The target is a DUF4258 domain-containing protein from an uncultured archaeon, or possibly one domain of it. The site of interest spans a helical stretch near the N-terminus, the loop after it and neighboring strands.

Target sequence: MKIIFTNHAKVKFKILERHGFKITEDHIKETVENPASKTHGRKDRLIMQRPFDDTHMLRVICEVESNDNVKVIMFYPARRDRYEN

Starting antibody Fv: VH: QVQLVQSGAEVKKPGSSVKVSCKASGGNFRNYLISWVRQAPGQGLEWMGGIIVIADTANYAQKFQGRVTITADESTSTAYMELSSLRSEDTAVYYCARENIGDDDYSDPLDGHPDIWGQGTTVTVSS VL: QSALTQPASVSASPGQSITISCTGTSSDIGRDNFVSWYQQHPGKAPKLLIFDVSKRPSGVSHRFSGSKSGNTASLTISGLQAEDEADYYCSSFDSKVEVVFGTGTKVTVL

Computed backbone of the complex, before any changes:
């Protein structure tokens, strides 16, 4: 399984760090490979999430390509009290 | 159709504070990064900071650190920017802009950039 | 932190093409591909024209195109029309990952 990041996704790491979220590619890979929750979104996209810190979930929106590559479309931290259940 | 509607023009005295509102409609506000950008008369655009609504976490340009507070209220779909210790050089039009960082409005690969702007709020600081 | 440098004004006749430069440093424009361009008509909010150097949002005319070489980004407007008369701003991120705008370019259609 290969995880592919768009240029826009790569910018997200910098933007989120500026907002105090040191989210790395490894955090994304852990969430994709070992999600605490996995649901289906629009356009055959998967929404995978995993606790990130005491107050936030990491949510990853991705597409699984025909060659089993996982393309990360979007990711962001979300409040656990609104997203964990 | 997503819209951002800002509060009306304000006239303020030096040393006071102003709080500008930015109400979102037509989409899912919690999925937004709301940025604040100002433009002094005859001048260019200047970024002040932004807030990731779903994370309830704001960040500020270094120039404004300590004077600006950016907040969001999910129950009213409204973001706020408060600028304190006002001076005459703070006279400007203040814009909010959204970037959709969530999954519910995703229809194109336009990610990570402000694509919807409010109409602007004129703040005049004078004695 | 210094704004990105743009020419103050550019003018051309209808149907001609113009190019607006946006010059920064290796710490912003030259660092990565996060360059945007905005159009602003008088009294109006900015409108996003180009993101990620060369990508157009849905609904933006293909007459607008963007590129980058080294520390300089460029916006090209082909087939210039009267409604293109506006101010144009580039933006990028600086070394502190703050948004930085260009100085702005007024486009006049003769």
């Amino acid at each position: 399984m290969k995880i592919i990041f768009t240029n826009h996704a790569k910018v997200k790491f910098k933007i989120l760090e500026r907002h105090g979220f040191k989210i790395t590619e490894d955090h994304i890979k852990e969430t994709v490979e070992n999600p605490a929750s996995k649901t289906h979104g629009r356009k055959d996209r998967l929404i995978m999430q995993r606790p990130f810190d005491d107050t936030h979930m990491l949510r990853v929106i991705c597409e699984v390509e025909s060659n089993d590559n996982v393309k990360v479309i979007m990711f962001y931290p979300a409040r656990r009290d609104r997203y964990e259940n | 159709q997503v819209q951002l509607v800002q509060s009306g023009a304000e006239v303020k005295k030096p040393g006071s504070s102003v709080k500008v509102s930015c109400k979102a409609s037509g989409g899912n506000f919690r999925n937004y990064l709301i940025s604040w950008v100002r433009q002094a008369p005859g001048q260019g655009l200047e970024w002040m900071g932004g807030i990731i609504v779903i994370a309830d976490t704001a960040n500020y340009a270094q120039k404004f650190q300590g004077r600006v507070t950016i907040t969001a209220d999910e129950s009213t779909s409204t973001a706020y920017m408060e600028l304190s210790s006002l001076r005459s050089e703070d006279t400007a039009v203040y814009y909010c802009a959204r970037e959709n960082i969530g999954d519910d409005d995703y229809s194109d690969p336009l990610d990570g950039h402000p694509d919807i702007w409010g109409q602007g709020t004129t703040v005049t600081v004078s004695s | 932190q210094s704004a990105l440098t743009q020419p103050a004004s550019v003018s051309a006749s209808p149907g001609q093409s113009i190019t607006i430069s946006c010059t920064g440093t290796s710490s912003d424009i030259g660092r990565d591909n996060f360059v945007s361009w905005y159009q602003q008509h008088p009294g109006k909010a900015p409108k996003l024209l180009i993101f990620d150097v060369s990508k157009r949002p849905s609904g933006v005319s293909h007459r607008f195109s963007g590129s980058k070489s080294g520390n300089t980004a460029s916006l090209t407007i082909s087939g210039l029309q009267a409604e293109d008369e506006a101010d144009y701003y580039c933006s990028s991120f600086d070394s502190k990952v703050e948004v930085v705008f260009g100085t702005g370019t007024k486009v006049t259609v003769l």

All structures and binding outcomes here are computed predictions, not measurements. Numbering runs sequentially along each chain. Binder residues are marked heavy-chain or light-chain, and unmarked residues belong to the target. Each candidate is built on, and compared with, the best design so far, called the template.

## Candidate 1

Heavy-chain A58L enlarges a CDR-H2 residue that grazes His19, and light-chain F34M replaces a CDR-L1 ring packed against Val11. The pair appears detrimental to predicted binding. No reliable pose emerges, so losing the ring is only one possible cause.

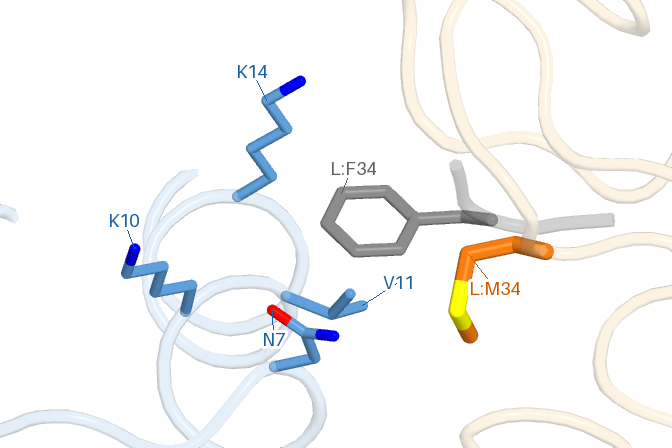
Light-chain F34M near Val11 and Lys14, with the old side chain gray, the new one orange and target residues blue. The close-ups each come from a single predicted structure, whose polar contacts are dashed; the text counts only contacts that most of the models share.

## Candidate 2

Heavy-chain D56S and G102D alter residues that brush Arg79 and Tyr76, respectively, while light-chain F93R replaces a CDR-L3 ring resting on Val11 and Ile15. This variant is predicted to bind more weakly than the template. Its placement is uncertain, but arginine plausibly suits neither those hydrophobic residues nor the positive Lys14 and Arg18 nearby.

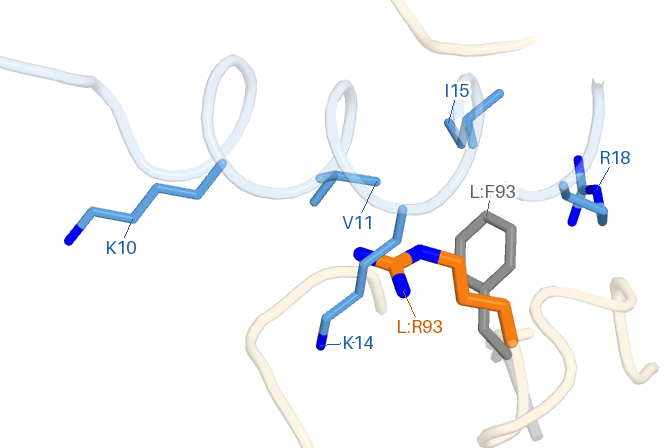
Light-chain F93R overlaid on the template's pose, near Val11, Lys14, Ile15 and Arg18.

## Candidate 3

Heavy-chain I51L and light-chain D52P change marginal contacts with His19 and His8, and light-chain F93S removes the ring on Val11 and Ile15. In the model, they leave binding about the same. The leucine still grazes His19, the proline has no steady partner, and the serine just reaches Arg18. The ring seems dispensable, perhaps offset by new packing elsewhere, such as heavy-chain Leu33 on His19.

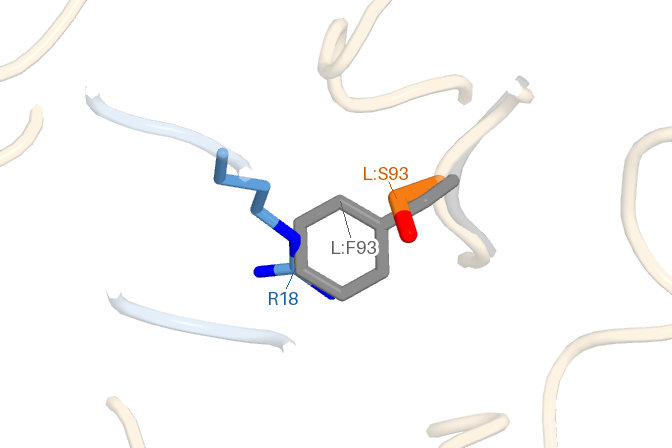
Light-chain F93S near Arg18, with the old binder overlaid on the new pose.

## Candidate 4

Heavy-chain E99A removes a charge with no steady partner. Light-chain F34Y adds a hydroxyl to the ring on Val11, and light-chain K96Y replaces a lysine at the edge of Arg18. The set appears strongly detrimental to predicted binding. Without a dependable pose, the contacts cannot explain why.

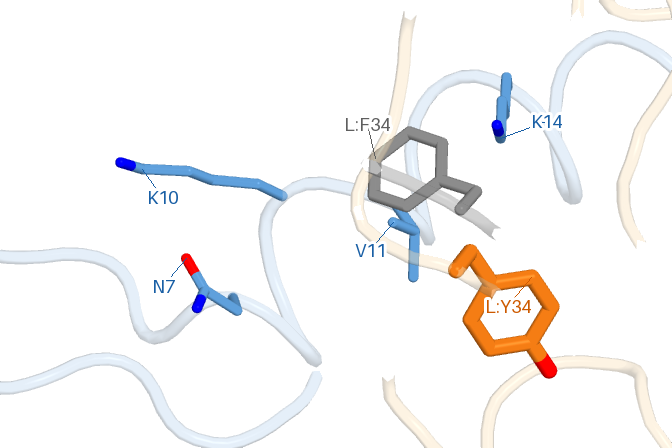
Light-chain F34Y near Asn7, Val11 and Lys14.

## Candidate 5

Heavy-chain I52T changes a residue packed on His19, and heavy-chain I101P one that skims Lys12, Met74 and Tyr76. Light-chain D32F removes a salt bridge to Lys14. The variant is a much weaker predicted binder than the template. It has no settled pose; lost packing, lost charge pairing or a proline constraining CDR-H3 could each contribute.

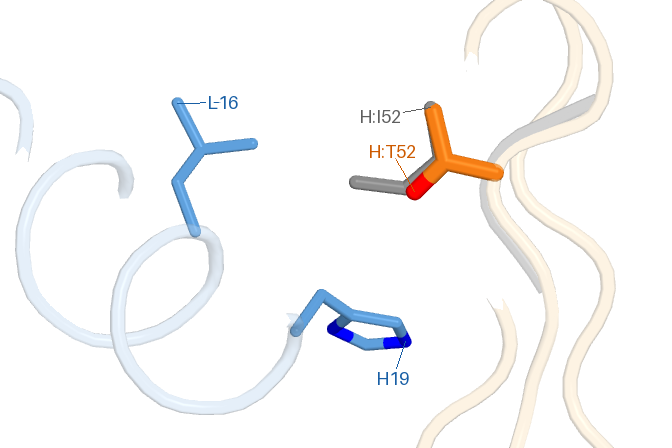
Heavy-chain I52T overlaid on the template's pose, near Leu16 and His19.

## Candidate 6

Heavy-chain N31I changes a faint contact with Tyr76, and heavy-chain T57Y enlarges a residue packed on His19 and Phe21. The modeled effect on binding is negligible. The pose shifts, and the isoleucine finds no partner. The tyrosine lies against Gly20, Phe21 and His56 and hydrogen-bonds to the Gly20 backbone. Heavy-chain Ile52 leaves His19, however, so gains and losses may cancel.

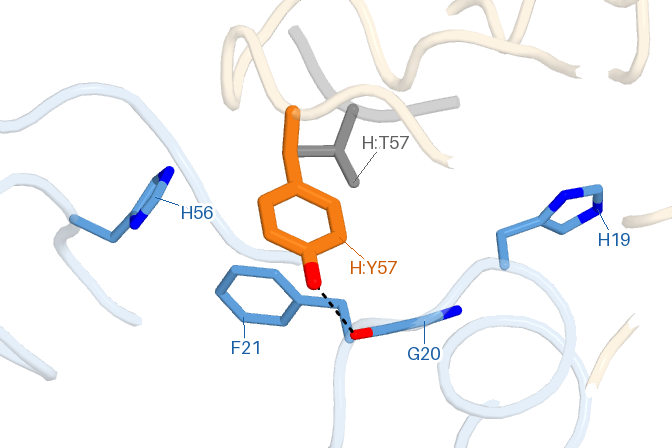
Heavy-chain T57Y with His19, Gly20, Phe21 and His56.

## Candidate 7

Heavy-chain G50D adds a carboxylate where glycine barely reaches His19. Heavy-chain Y106M replaces a CDR-H3 ring packed on Arg45 and Ile73. The pair appears beneficial to predicted binding and becomes the template. The aspartate forms a salt bridge with Arg18 and a hydrogen bond with His19, while the methionine has no steady contact. Charge complementarity is the likelier explanation, though neither substitution is tested alone.

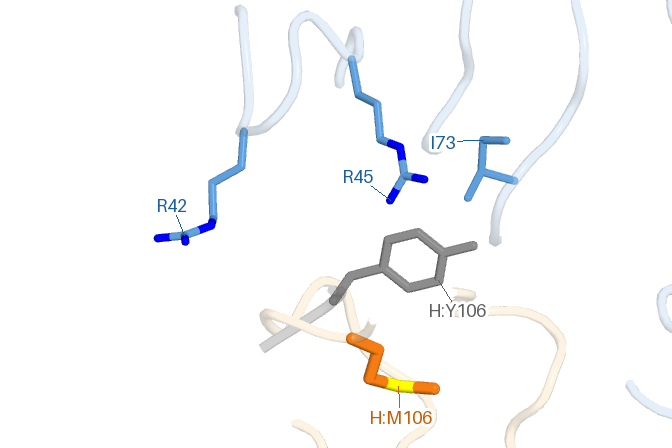
Heavy-chain Y106M near Arg42, Arg45 and Ile73.

## Candidate 8

Heavy-chain G102L adds bulk beside Met74 and Tyr76, and light-chain D52N neutralizes a residue grazing His8. This variant is expected to bind more weakly than the template. The leucine packs on Met74 and Tyr76, but heavy-chain Asp103 leaves Ile61 and the asparagine makes no steady contact. Both candidates replacing this glycine lose ground, so the loop may need its flexibility.

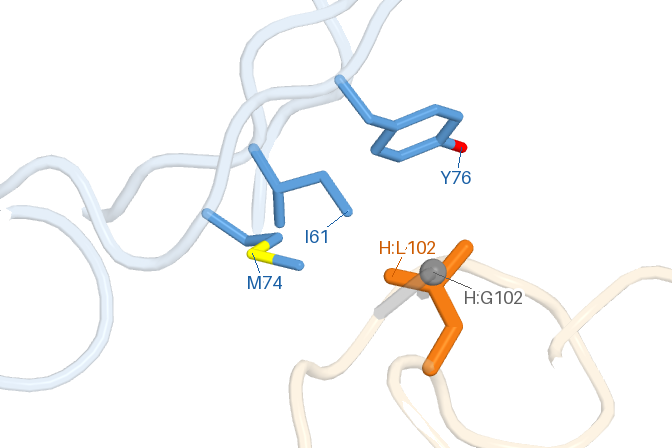
Heavy-chain G102L with Ile61, Met74 and Tyr76.

## Candidate 9

Heavy-chain L33V shortens a CDR-H1 residue that brushes Ile15, and light-chain F34W enlarges the ring on Val11. In the model, they greatly enhance binding, and both are carried forward. The valine has no steady contact, but the tryptophan covers His8, Val11 and Ile15 and hydrogen-bonds to His8. Its broad indole probably fits the helix face better. Heavy-chain Ile101 also settles onto Met74 and Tyr76, although heavy-chain Asp50 loses its salt bridge.

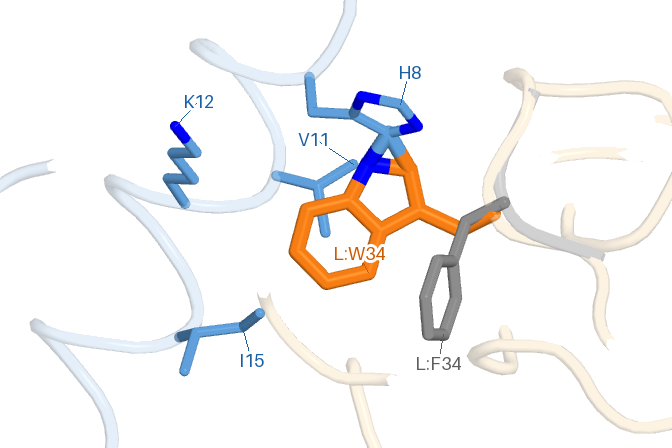
Light-chain F34W with His8, Val11 and Ile15, the old binder overlaid on the new pose.

## Candidate 10

Heavy-chain N31L alters the faint Tyr76 contact, D50Q neutralizes the hydrogen-bond partner of His19, and I101K puts a charge in place of packing on Met74 and Tyr76. The set appears detrimental to predicted binding. The leucine still grazes Tyr76 and the glutamine keeps the hydrogen bond. The lysine, however, finds no partner, and heavy-chain Asp103 loses Arg42 and Arg45, suggesting that CDR-H3 loses a hydrophobic anchor.

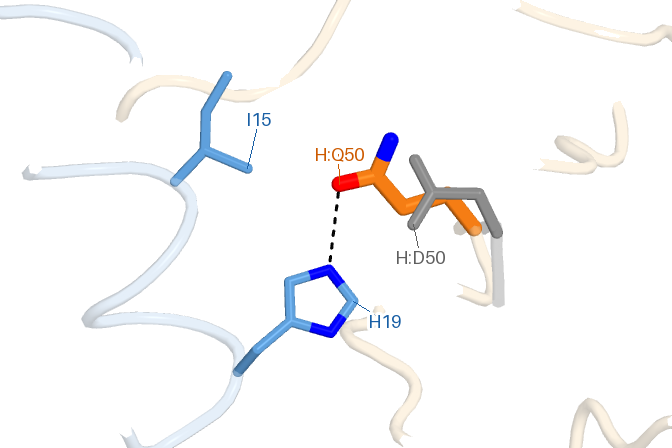
Heavy-chain D50Q near Ile15 and His19.

## Candidate 11

Heavy-chain V53P changes a residue without steady contacts, and N59K one that lies on Arg18 and His19, hydrogen-bonding to the former. Heavy-chain I101P replaces the residue on Met74 and Tyr76. The variant is a far weaker predicted binder than the template. In a shifted pose, the prolines only brush Arg82 and Met74. The lysine keeps its packing but loses the hydrogen bond. Positive charge beside Arg18 and reduced CDR-H3 packing are both plausible costs.

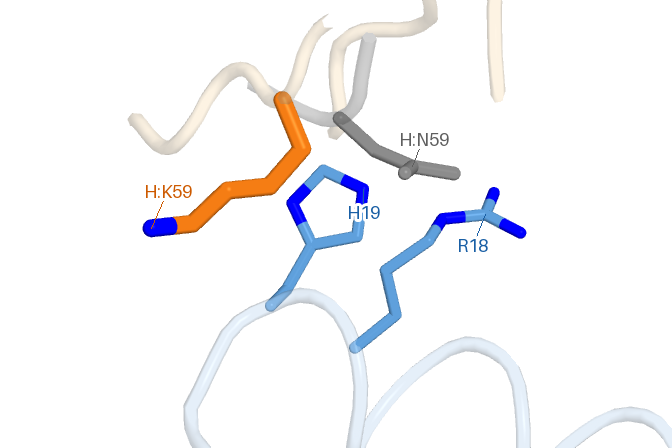
Heavy-chain N59K with Arg18 and His19.

## Candidate 12

Heavy-chain I54W enlarges a residue that packs on Tyr76, Ala78 and Tyr83 and shares a backbone hydrogen bond with Arg79. Heavy-chain D111E lengthens a residue salt-bridged to Lys12 and packed on Met74. Light-chain W34Y shrinks the ring on His8, Val11 and Ile15. Modeled binding is severely impaired. The pose shifts: the new tryptophan moves to Phe21 and Pro77, the glutamate merely grazes His8, and the tyrosine keeps only Val11. Size seems to matter even when the chemical class is retained.

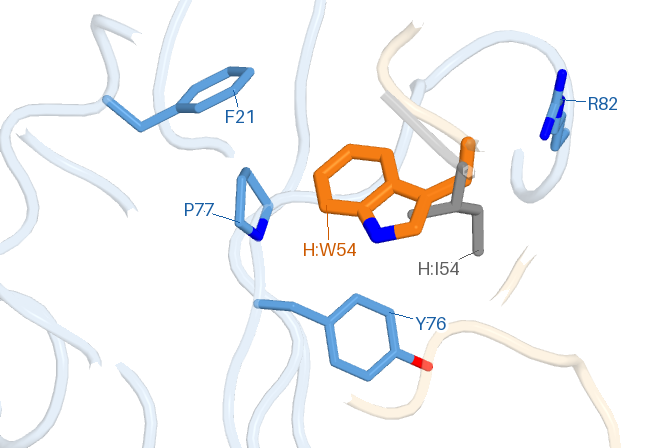
Heavy-chain I54W near Phe21, Tyr76 and Pro77, the old binder overlaid on the new pose.

## Candidate 13

Heavy-chain I52F enlarges a residue packed on His19, and T57E replaces one that hydrogen-bonds to His19 and rests on Phe21. Heavy-chain D111A removes the Lys12 salt bridge. The set appears strongly detrimental to predicted binding. As the pose shifts, the phenylalanine reaches Leu16, Phe21 and Pro77, the glutamate engages Phe21 and His56, and the alanine barely meets the helix. These contacts apparently cannot replace the polar links lost at Lys12, Arg18 and His19.

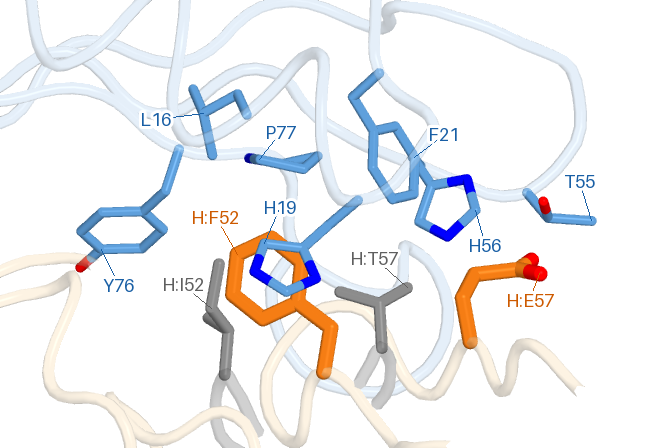
Heavy-chain T57E and I52F with Leu16, His19, Phe21, His56 and Pro77.

## Candidate 14

Heavy-chain A55E changes a residue that packs on Pro77 and hydrogen-bonds through its backbone to His56. Heavy-chain D56S removes a salt bridge to Arg79. This variant is predicted to bind far more weakly than the template, and no trustworthy pose results. Losing the bridge or placing a carboxylate against Pro77 could be responsible.

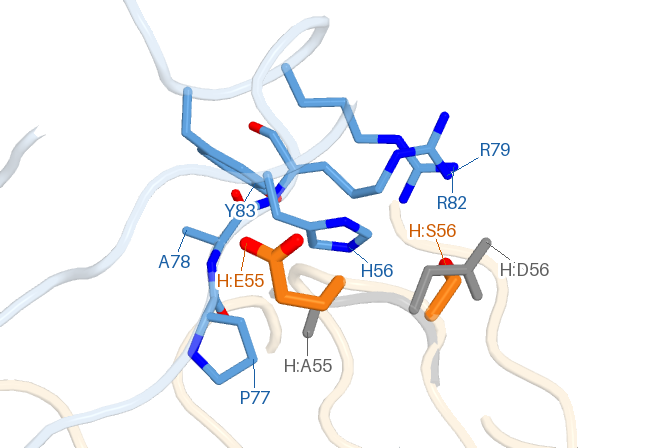
Heavy-chain A55E and D56S overlaid on the template's pose, near His56, Pro77 and Arg79.

## Candidate 15

Heavy-chain A55K lengthens the residue beside Pro77 and His56, and T57N replaces the threonine on His19 and Phe21. Light-chain F93L exchanges the ring on Ile15 for an aliphatic group. In the model, they enhance binding, and all are kept. The pose shifts, with the lysine lying along Gly20 and Phe21, the asparagine hydrogen-bonding to the His19 backbone, and the leucine still on Ile15. CDR-H2 may fit the target's loop better, but the contributions cannot be separated.

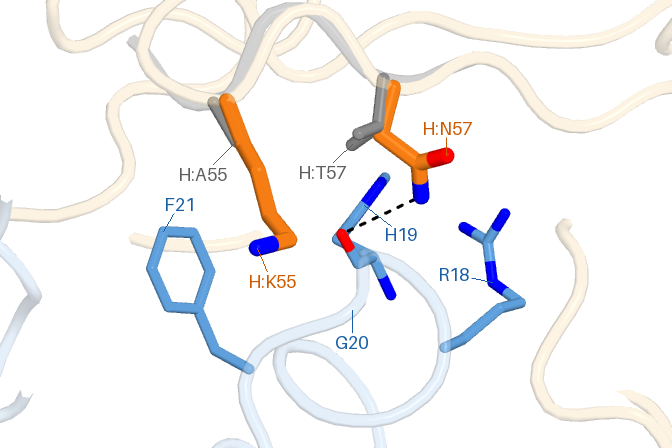
Heavy-chain A55K and T57N with His19, Gly20 and Phe21, the old binder overlaid on the new pose.

## What the target asks of a binder

Candidate 15 is the best design overall, with a confidently modeled interface and far better predicted binding than the start. It carries heavy-chain L33V, G50D, A55K, T57N and Y106M, and light-chain F34W and F93L.

Final sequence: VH: QVQLVQSGAEVKKPGSSVKVSCKASGGNFRNYVISWVRQAPGQGLEWMGDIIVIKDNANYAQKFQGRVTITADESTSTAYMELSSLRSEDTAVYYCARENIGDDDMSDPLDGHPDIWGQGTTVTVSS VL: QSALTQPASVSASPGQSITISCTGTSSDIGRDNWVSWYQQHPGKAPKLLIFDVSKRPSGVSHRFSGSKSGNTASLTISGLQAEDEADYYCSSLDSKVEVVFGTGTKVTVL

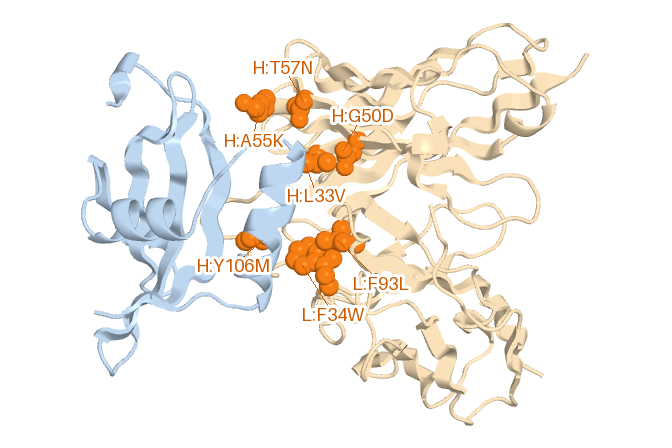
The final complex, with the target pale blue, the binder pale orange and side chains that differ from the start as orange spheres.

The predictions favor hydrophobic cover for the helix face at His8, Val11 and Ile15, with tryptophan at light-chain 34 and leucine beside it at light-chain 93. They also favor isoleucines at heavy-chain 52 and 54 against His19, Phe21 and Ala78, and at heavy-chain 101 near Pro77.

Around this packing, the target offers positive charges for acidic partners. Heavy-chain Asp50 pairs with Arg18, heavy-chain Asp111 with Lys12 and light-chain Asp32 with Lys14, while heavy-chain Asp104 and Asp105 meet Arg59 and Arg42. Asparagines at heavy-chain 57 and 59 hydrogen-bond to the backbone of His19 and Arg18. Acid is not welcome everywhere, though: at heavy-chain 55, the favored design has lysine, and the glutamate candidate fares poorly.

Because substitutions come in groups, the cautions are inferences. The predictions disfavor aromatic bulk at heavy-chain 52 and 54, proline or lysine at heavy-chain 101, positive charge at heavy-chain 59 or light-chain 93, and methionine or tyrosine at light-chain 34. They likewise favor leaving heavy-chain Asp56, Gly102 and Asp111 in place.